Scientist: The binder covers a mostly helical surface on a Roadblock/LAMTOR2 domain-containing protein from the Terrabacteria group.

The target is MSIQELLEQLAGDEGVKAVALVGEDGFVIESVSKEGAADLDFVGGAATSAMASSRALADHLKKGEVEEVMVEFDEGPMLLEPIQASGTTYSLVLLLAGAQNLGRVRFQLKKVRARLQEALA

The starting binder is DKVEYKGVPIYFDEESKDLLVDEDHPDADKAYDVMIRILKENGLEDKWDKLTIDEKEDLVMEYLNQ

Here is the predicted structure of the unmutated complex.
């Protein structure tokens, strides 16, 4: 499956408002956005900065790799997950409709991660 | 019918050949956490959808019976 098709599969979940695959430089490579979603270009840059800060914290605390960053907003959470492919670390960004969708979305992300890594290789 | 196994609202659906969570259950997030831990502990993130329902059932029952 293509990167776009995999992002569309994730966005098919009713609890997902937007999905973006973001490069190391903070630029959006591919995205899927539903009605009313945020400016994904701004979100990509901010997400890259959040991931970098989270990694620096994990290194300082000797906690190993960052598996996920989650920010819970009043209007729903944002999930950031690193995708390692061919020596490059991408960030997968999801904007969710509500916290009640977190469990289902996290499970789907664990299954889709490997397919995204393959598509990026 | 949907049933709980050891307080976790996971059930096995033969039509979809998958584990399903009772989304309306107050412990639905706990059920998804269980499923995520099974994936991680067994290295099944890219293989889960290729397992038979019997294999998925065995993994869930083994995890919950520990």
């Amino acid at each position: 499956m293509s990167i776009q098709e995999l992002l569309e599969q994730l966005a098919g979940d009713e609890g997902v408002k937007a999905v973006a695959l973001v490069g190391e430089d903070g630029f959006v490579i591919e995205s899927v956005s539903k009605e009313g979603a945020a400016d994904l270009d701004f979100v990509g840059g901010a997400a890259t900065s959040a991931m970098a800060s989270s990694r620096a914290l994990a290194d300082h605390l000797k906690k190993g790799e960052v598996e996920e960053v989650m920010v819970e907003f009043d209007e729903g959470p944002m999930l950031l997950e690193p995708i390692q492919a061919s020596g490059t670390t991408y960030s997968l960004v999801l904007l969710l409709a509500g916290a009640q969708n977190l469990g289902r979305v996290r499970f789907q992300l664990k299954k889709v991660r490997a397919r995204l890594q393959e598509a990026l290789a | 019918d949907k049933v709980e196994y050891k307080g976790v609202p996971i059930y096995f659906d033969e039509e979809s050949k998958d584990l399903l969570v009772d989304e309306d259950h107050p412990d639905a997030d706990k059920a998804y956490d269980v499923m995520i831990r099974i994936l991680k502990e067994n290295g099944l993130e890219d293989k889960w959808d290729k397992l038979t329902i019997d294999e998925k059932e065995d993994l869930v029952m083994e995890y919950l019976n520990q």

Colleague: That surface displays target F107 among the positively charged R104, R106, K110 and K111. All structures and outcomes here are computed, not measured, and may be mistaken.

Scientist: The first round makes Y32E and L39W in the binder's first helix. Y32 rests against target G103, R104 and F107, and L39 against F107. Does the binder hold on any differently?

Colleague: Yes, it is predicted to lose hold, with no reliable placement. Losing one ring and adding a bulkier one may both spoil the fit around F107.

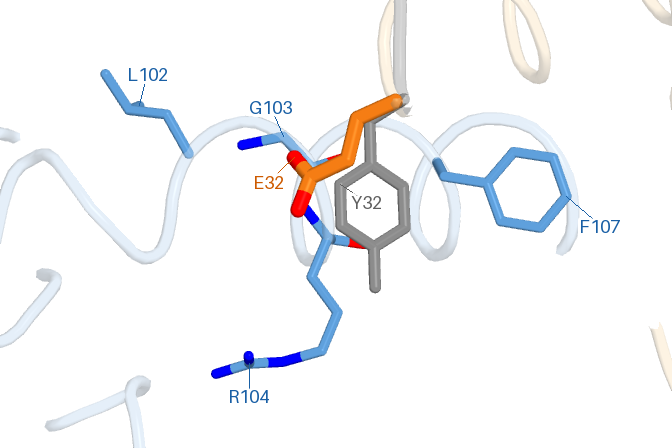
Y32E overlaid on the earlier pose near target G103, R104 and F107, with the old side chain gray, the new orange and target residues blue. Only one of the repeated predictions is pictured each time, with dashes for its possible hydrogen bonds; the discussion ignores those that don't recur across predictions.

Scientist: Next come Y32Q and M35V. Like Y32, binder M35 touches target F107. What is expected relative to the running best?

Colleague: Likely weaker binding, with an uncertain pose. Both side chains shrink, which may leave F107 less covered.

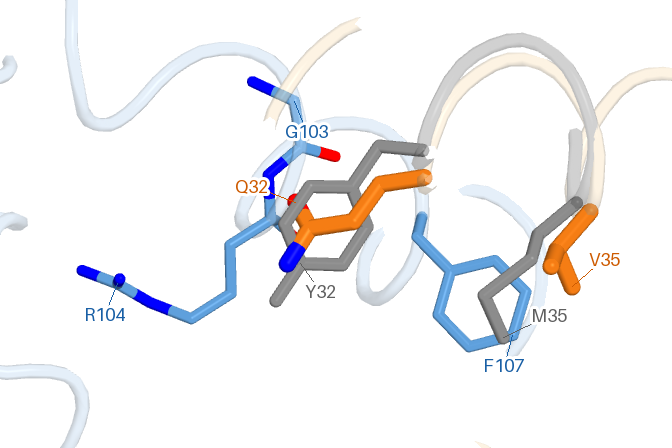
Y32Q and M35V overlaid on the earlier pose near target G103, R104 and F107.

Scientist: Would Y32F, L39R, K40R and E45R disrupt binding? Besides the F107 contacts at 32 and 39, binder K40 grazes target E67, and E45 lies against target K110.

Colleague: Yes, disruption is predicted, and no clear pose emerges. Position 32 stays aromatic, but the extra positive charge may suit this basic surface poorly.

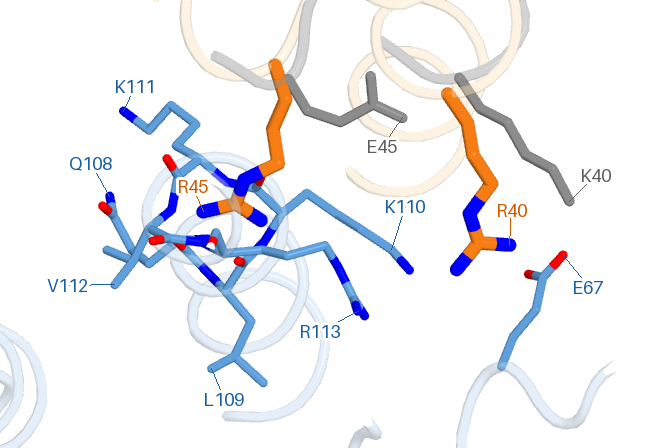
E45R and K40R overlaid on the earlier pose near target E67, K110 and K111.

Scientist: Does binding survive L39F and K40R, at the positions touching target F107 and skimming E67?

Colleague: No, it weakens in the prediction. Both keep their chemical character, and without a trustworthy pose the cause is unclear.

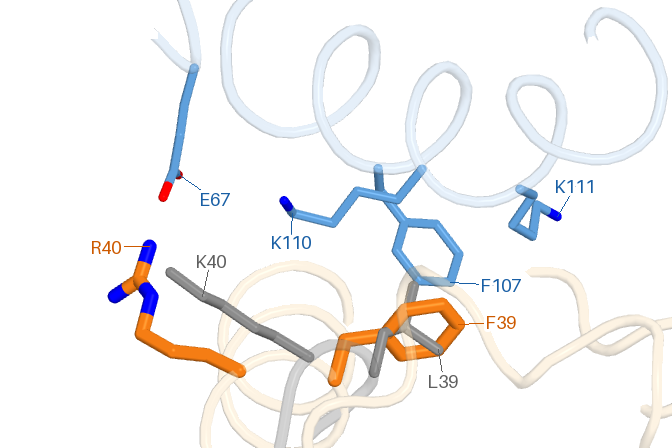
L39F and K40R near target E67 and F107.

Scientist: Would M35I with K40R improve our hit? Those positions also face target F107 and E67.

Colleague: No, it is a predicted setback, again without a dependable pose. Branched isoleucine may fit less well than flexible methionine, though K40R could be responsible.

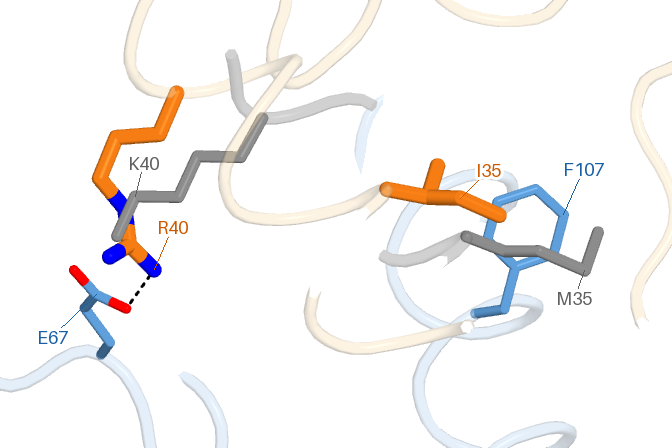
M35I and K40R near target F107 and E67.

Scientist: Does the hold change with Y32G, L39Y, W48A and D49E? Y32 and L39 meet target F107. In the binder's second helix, W48 touches F107 and K111, and D49 forms a salt bridge with K111.

Colleague: Yes, the modelled hold loosens and the placement is unresolved. Removing two rings probably sacrifices packing, and glycine can destabilize a helix.

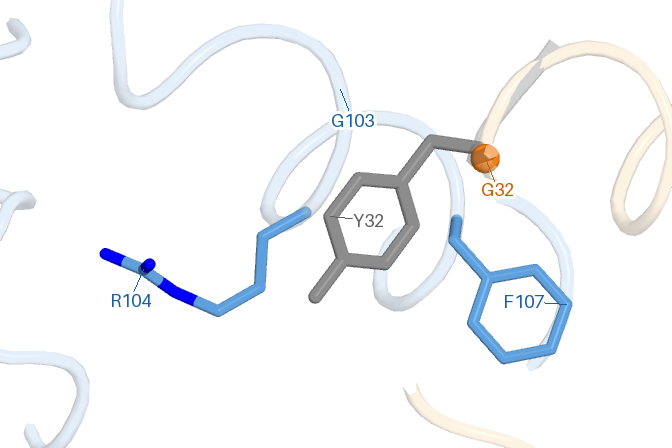
Y32G overlaid on the earlier pose near target G103, R104 and F107.

Scientist: What is expected from Y32E and K40L, replacing the ring over target G103, R104 and F107 and the lysine near E67?

Colleague: Binding is likely impaired, with no convincing pose. Glutamate could pair with R104, but probably cannot match the ring's packing.

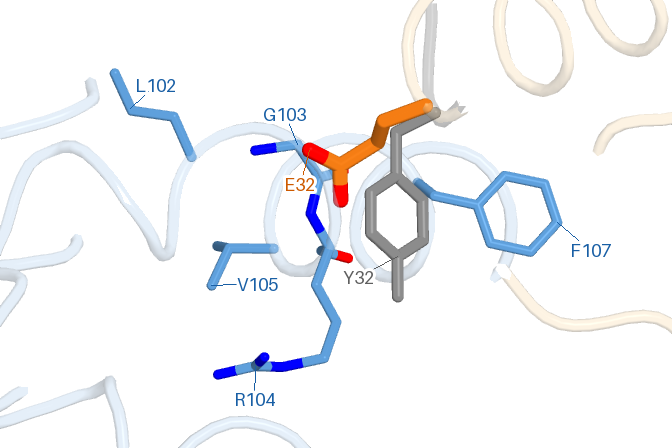
Y32E overlaid on the earlier pose near target G103, R104 and F107.

Scientist: Would E23D and D29N disrupt binding? Binder loop residue E23 forms a salt bridge with target R104, while D29, in the first helix, brushes Q100 and G103.

Colleague: No, they enhance predicted binding, and this becomes the running best. D23 keeps the bridge and also nestles against R104. N29 hydrogen-bonds to the backbone of target A99 and G103, plausibly because its amide can donate hydrogen bonds where aspartate cannot. Either replacement could supply the gain.

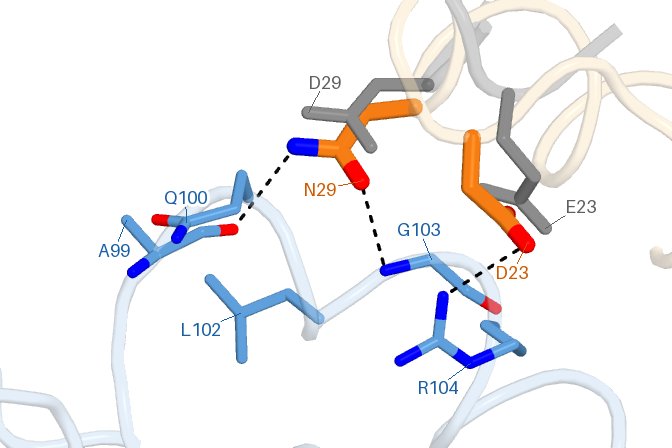
D29N and E23D near target A99, G103 and R104.

Scientist: Does binding survive L39F and D46E? Binder L39 contacts target F107, and D46, in the second helix, just reaches target A114.

Colleague: No, the model has it weakening sharply, without a settled pose. The larger ring may not fit these surroundings, but the contacts offer no explanation.

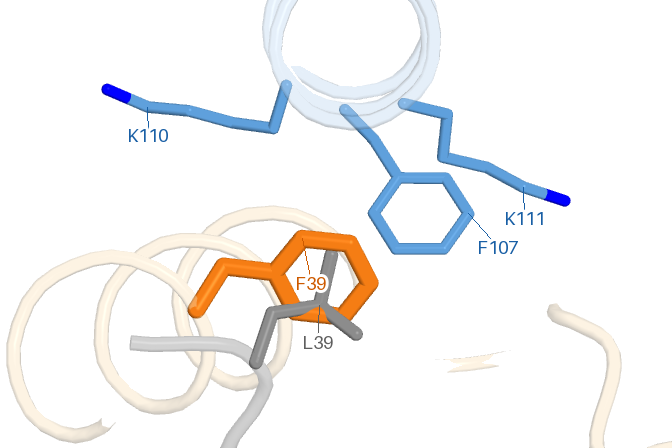
L39F near target F107, K110 and K111.

Scientist: Would W48Y and L64Q improve on the running best? W48 sits against target F107 and K111, while L64, in the binder's third helix, has no lasting target contact.

Colleague: No, the forecast is a step back. Y48 touches K110 and K111 but leaves F107. Binder L19 picks up F107 and a backbone hydrogen bond to K111, and L39 reaches K110. However, D23 loses its packing on R104 and N29 its hydrogen bonds, so the shift may cost more than it gains.

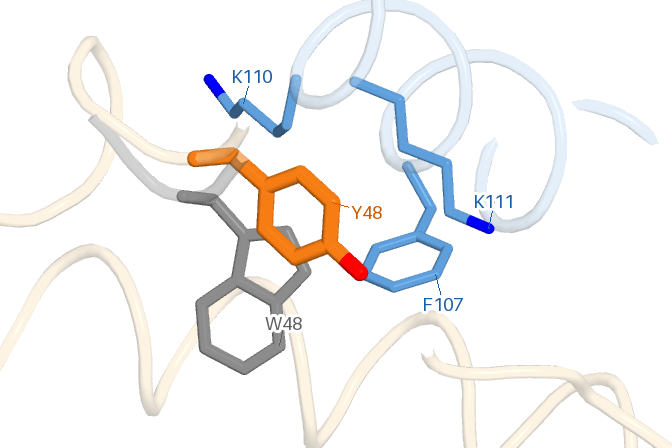
W48Y near target F107, K110 and K111, with the old binder overlaid on the new pose.

Scientist: With L39F and W48Y together, both at positions touching target F107, does the binder hold differently?

Colleague: Yes, it is computed to hold less well. No firm pose emerges to show why.

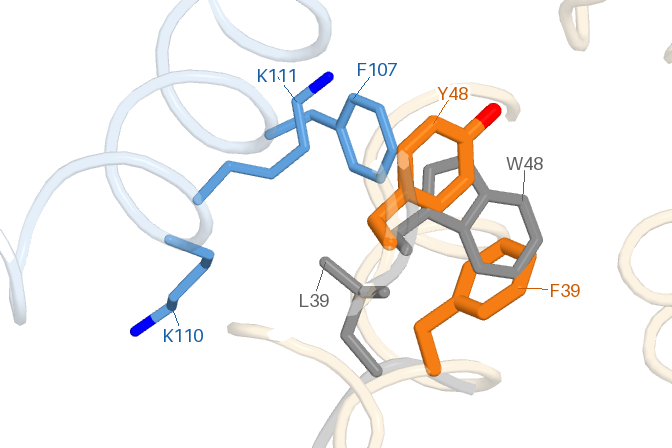
W48Y and L39F overlaid on the earlier pose near target F107, K110 and K111.

Scientist: What is the outlook for N29D and D49P? N29 hydrogen-bonds to the target backbone, and D49 pairs with target K111.

Colleague: Binding is likely much worse, with no credible placement. Aspartate gives up the amide donor, while proline removes a charge and may distort the second helix.

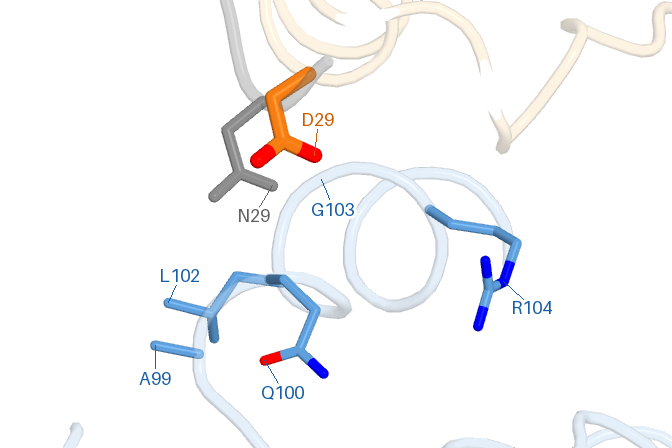
N29D near target A99, Q100 and G103.

Scientist: Would I36T, L39F, E45F and W48Y disrupt binding? Binder I36 contacts target R106, F107 and K110. L39 meets F107, E45 meets K110, and W48 meets F107 and K111.

Colleague: No, predicted binding improves greatly, giving a new running best. F45 spans F107, K110 and K111, and Y48 retains F107 and K111. T36 touches only K110, and F39 hardly reaches F107. N29 now bonds to the backbone of Q100 instead of A99 and presses against G103.

L39F with W48Y fared worse on the same background, so adding I36T and E45F makes the difference, though their shares are unknown. Perhaps the smaller threonine makes room while F45 covers the target's ring and the hydrocarbon stems of its lysines.

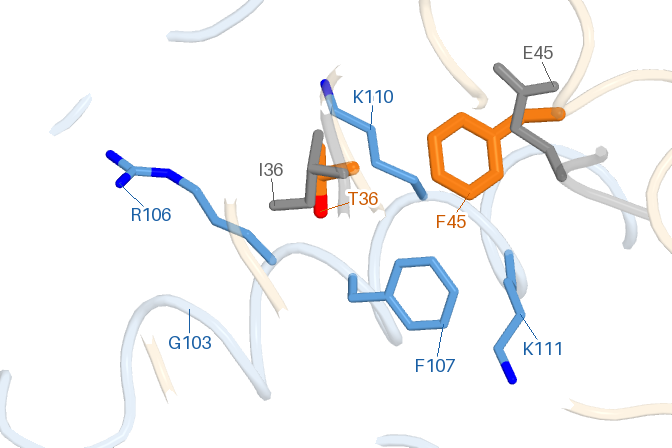
I36T and E45F near target R106, F107, K110 and K111.

Scientist: Does binding survive D24S and D46E? Binder loop residue D24 has no persistent target contact, and D46 grazes target A114 and Q117.

Colleague: Yes, and it is predicted to improve, so both join the running best. S24 makes no lasting contact and E46 grazes the same pair, leaving the gain unexplained.

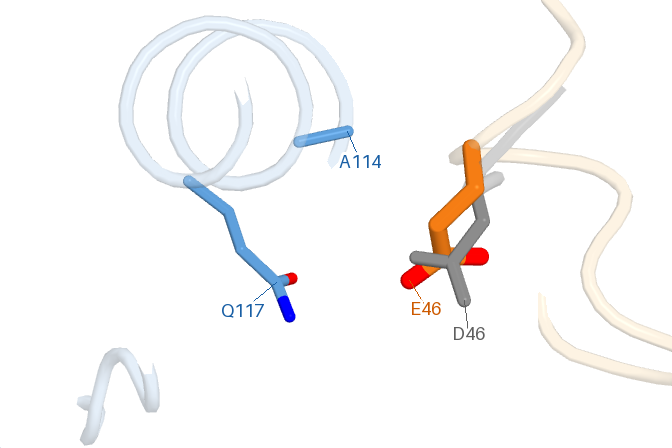
D46E near target A114 and Q117.

Scientist: Would K2S, R37D, F45N and E46D improve our hit? Binder K2, in the first strand, and R37, in the first helix, lack stable target contacts. F45 covers target F107, K110 and K111, and E46 skims A114 and Q117.

Colleague: No, a large setback is predicted, with no reliable pose. Trading the F45 ring for a small polar group is a plausible cause, but it is not isolated.

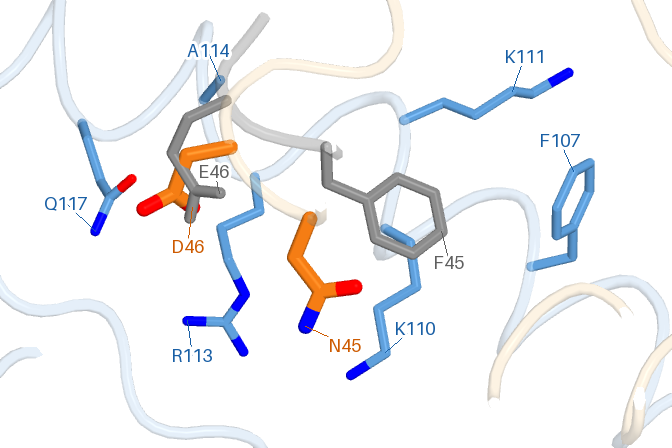
F45N and E46D near target F107, K110, K111, A114 and Q117.

Scientist: Do N29S and T36Q change the hold? N29 bonds to the backbone of target Q100 and G103 and rests against N101 and G103. T36 touches target K110.

Colleague: Yes, the predicted hold is far weaker and the pose uncertain. Serine may be too short for those bonds, and glutamine may crowd its neighbors.

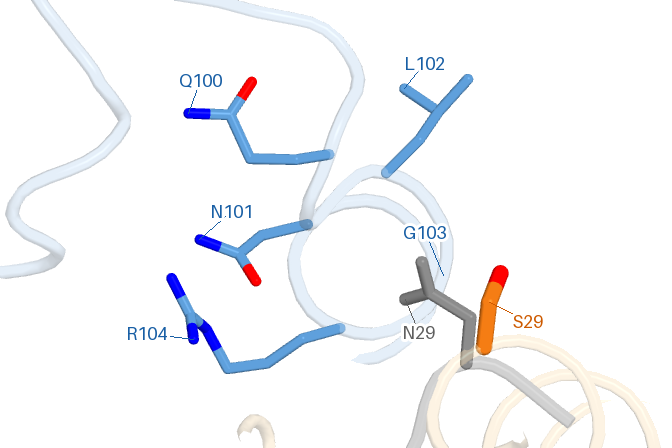
N29S near target Q100, N101 and G103.

Scientist: Which design is best overall?

Colleague: The one carrying E23D, D24S, D29N, I36T, L39F, E45F, D46E and W48Y. It has a confidently modelled interface and far better predicted binding than the start.

Its sequence is DKVEYKGVPIYFDEESKDLLVDDSHPDANKAYDVMTRIFKENGLFEKYDKLTIDEKEDLVMEYLNQ

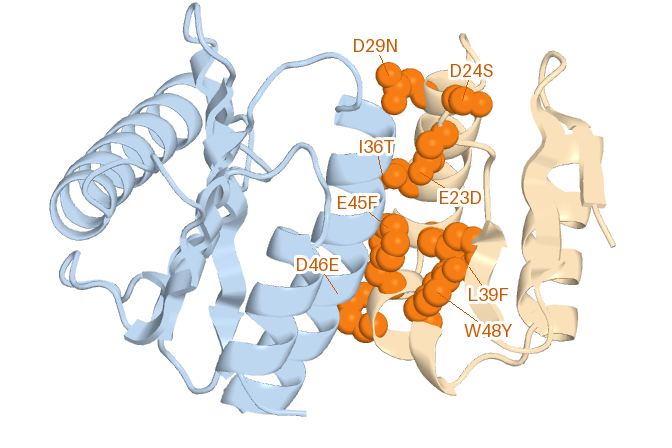
The final complex, with the target pale blue, the binder pale orange and side chains differing from the start as orange spheres.

Scientist: What does this target want from a binder?

Colleague: The predictions favor aromatic and hydrophobic side chains around target F107, supplied by binder Y32, M35, F45 and Y48, with the small T36 against target K110. They favor an amide at binder 29 for the backbone of target Q100 and G103. Complementary charges surround these contacts: binder D18, D23 and D49 pair with target K111, R104 and R115, respectively, and binder K40 with target E67.

They disfavor variants that replace Y32, M35, K40 or N29, strip the ring from 45 or 48, put proline in the second helix, or add positive charge facing the lysines. Those replacements all came in combinations, so individual blame is uncertain. Neighbors matter too: F39 and Y48 are favored only alongside T36 and F45.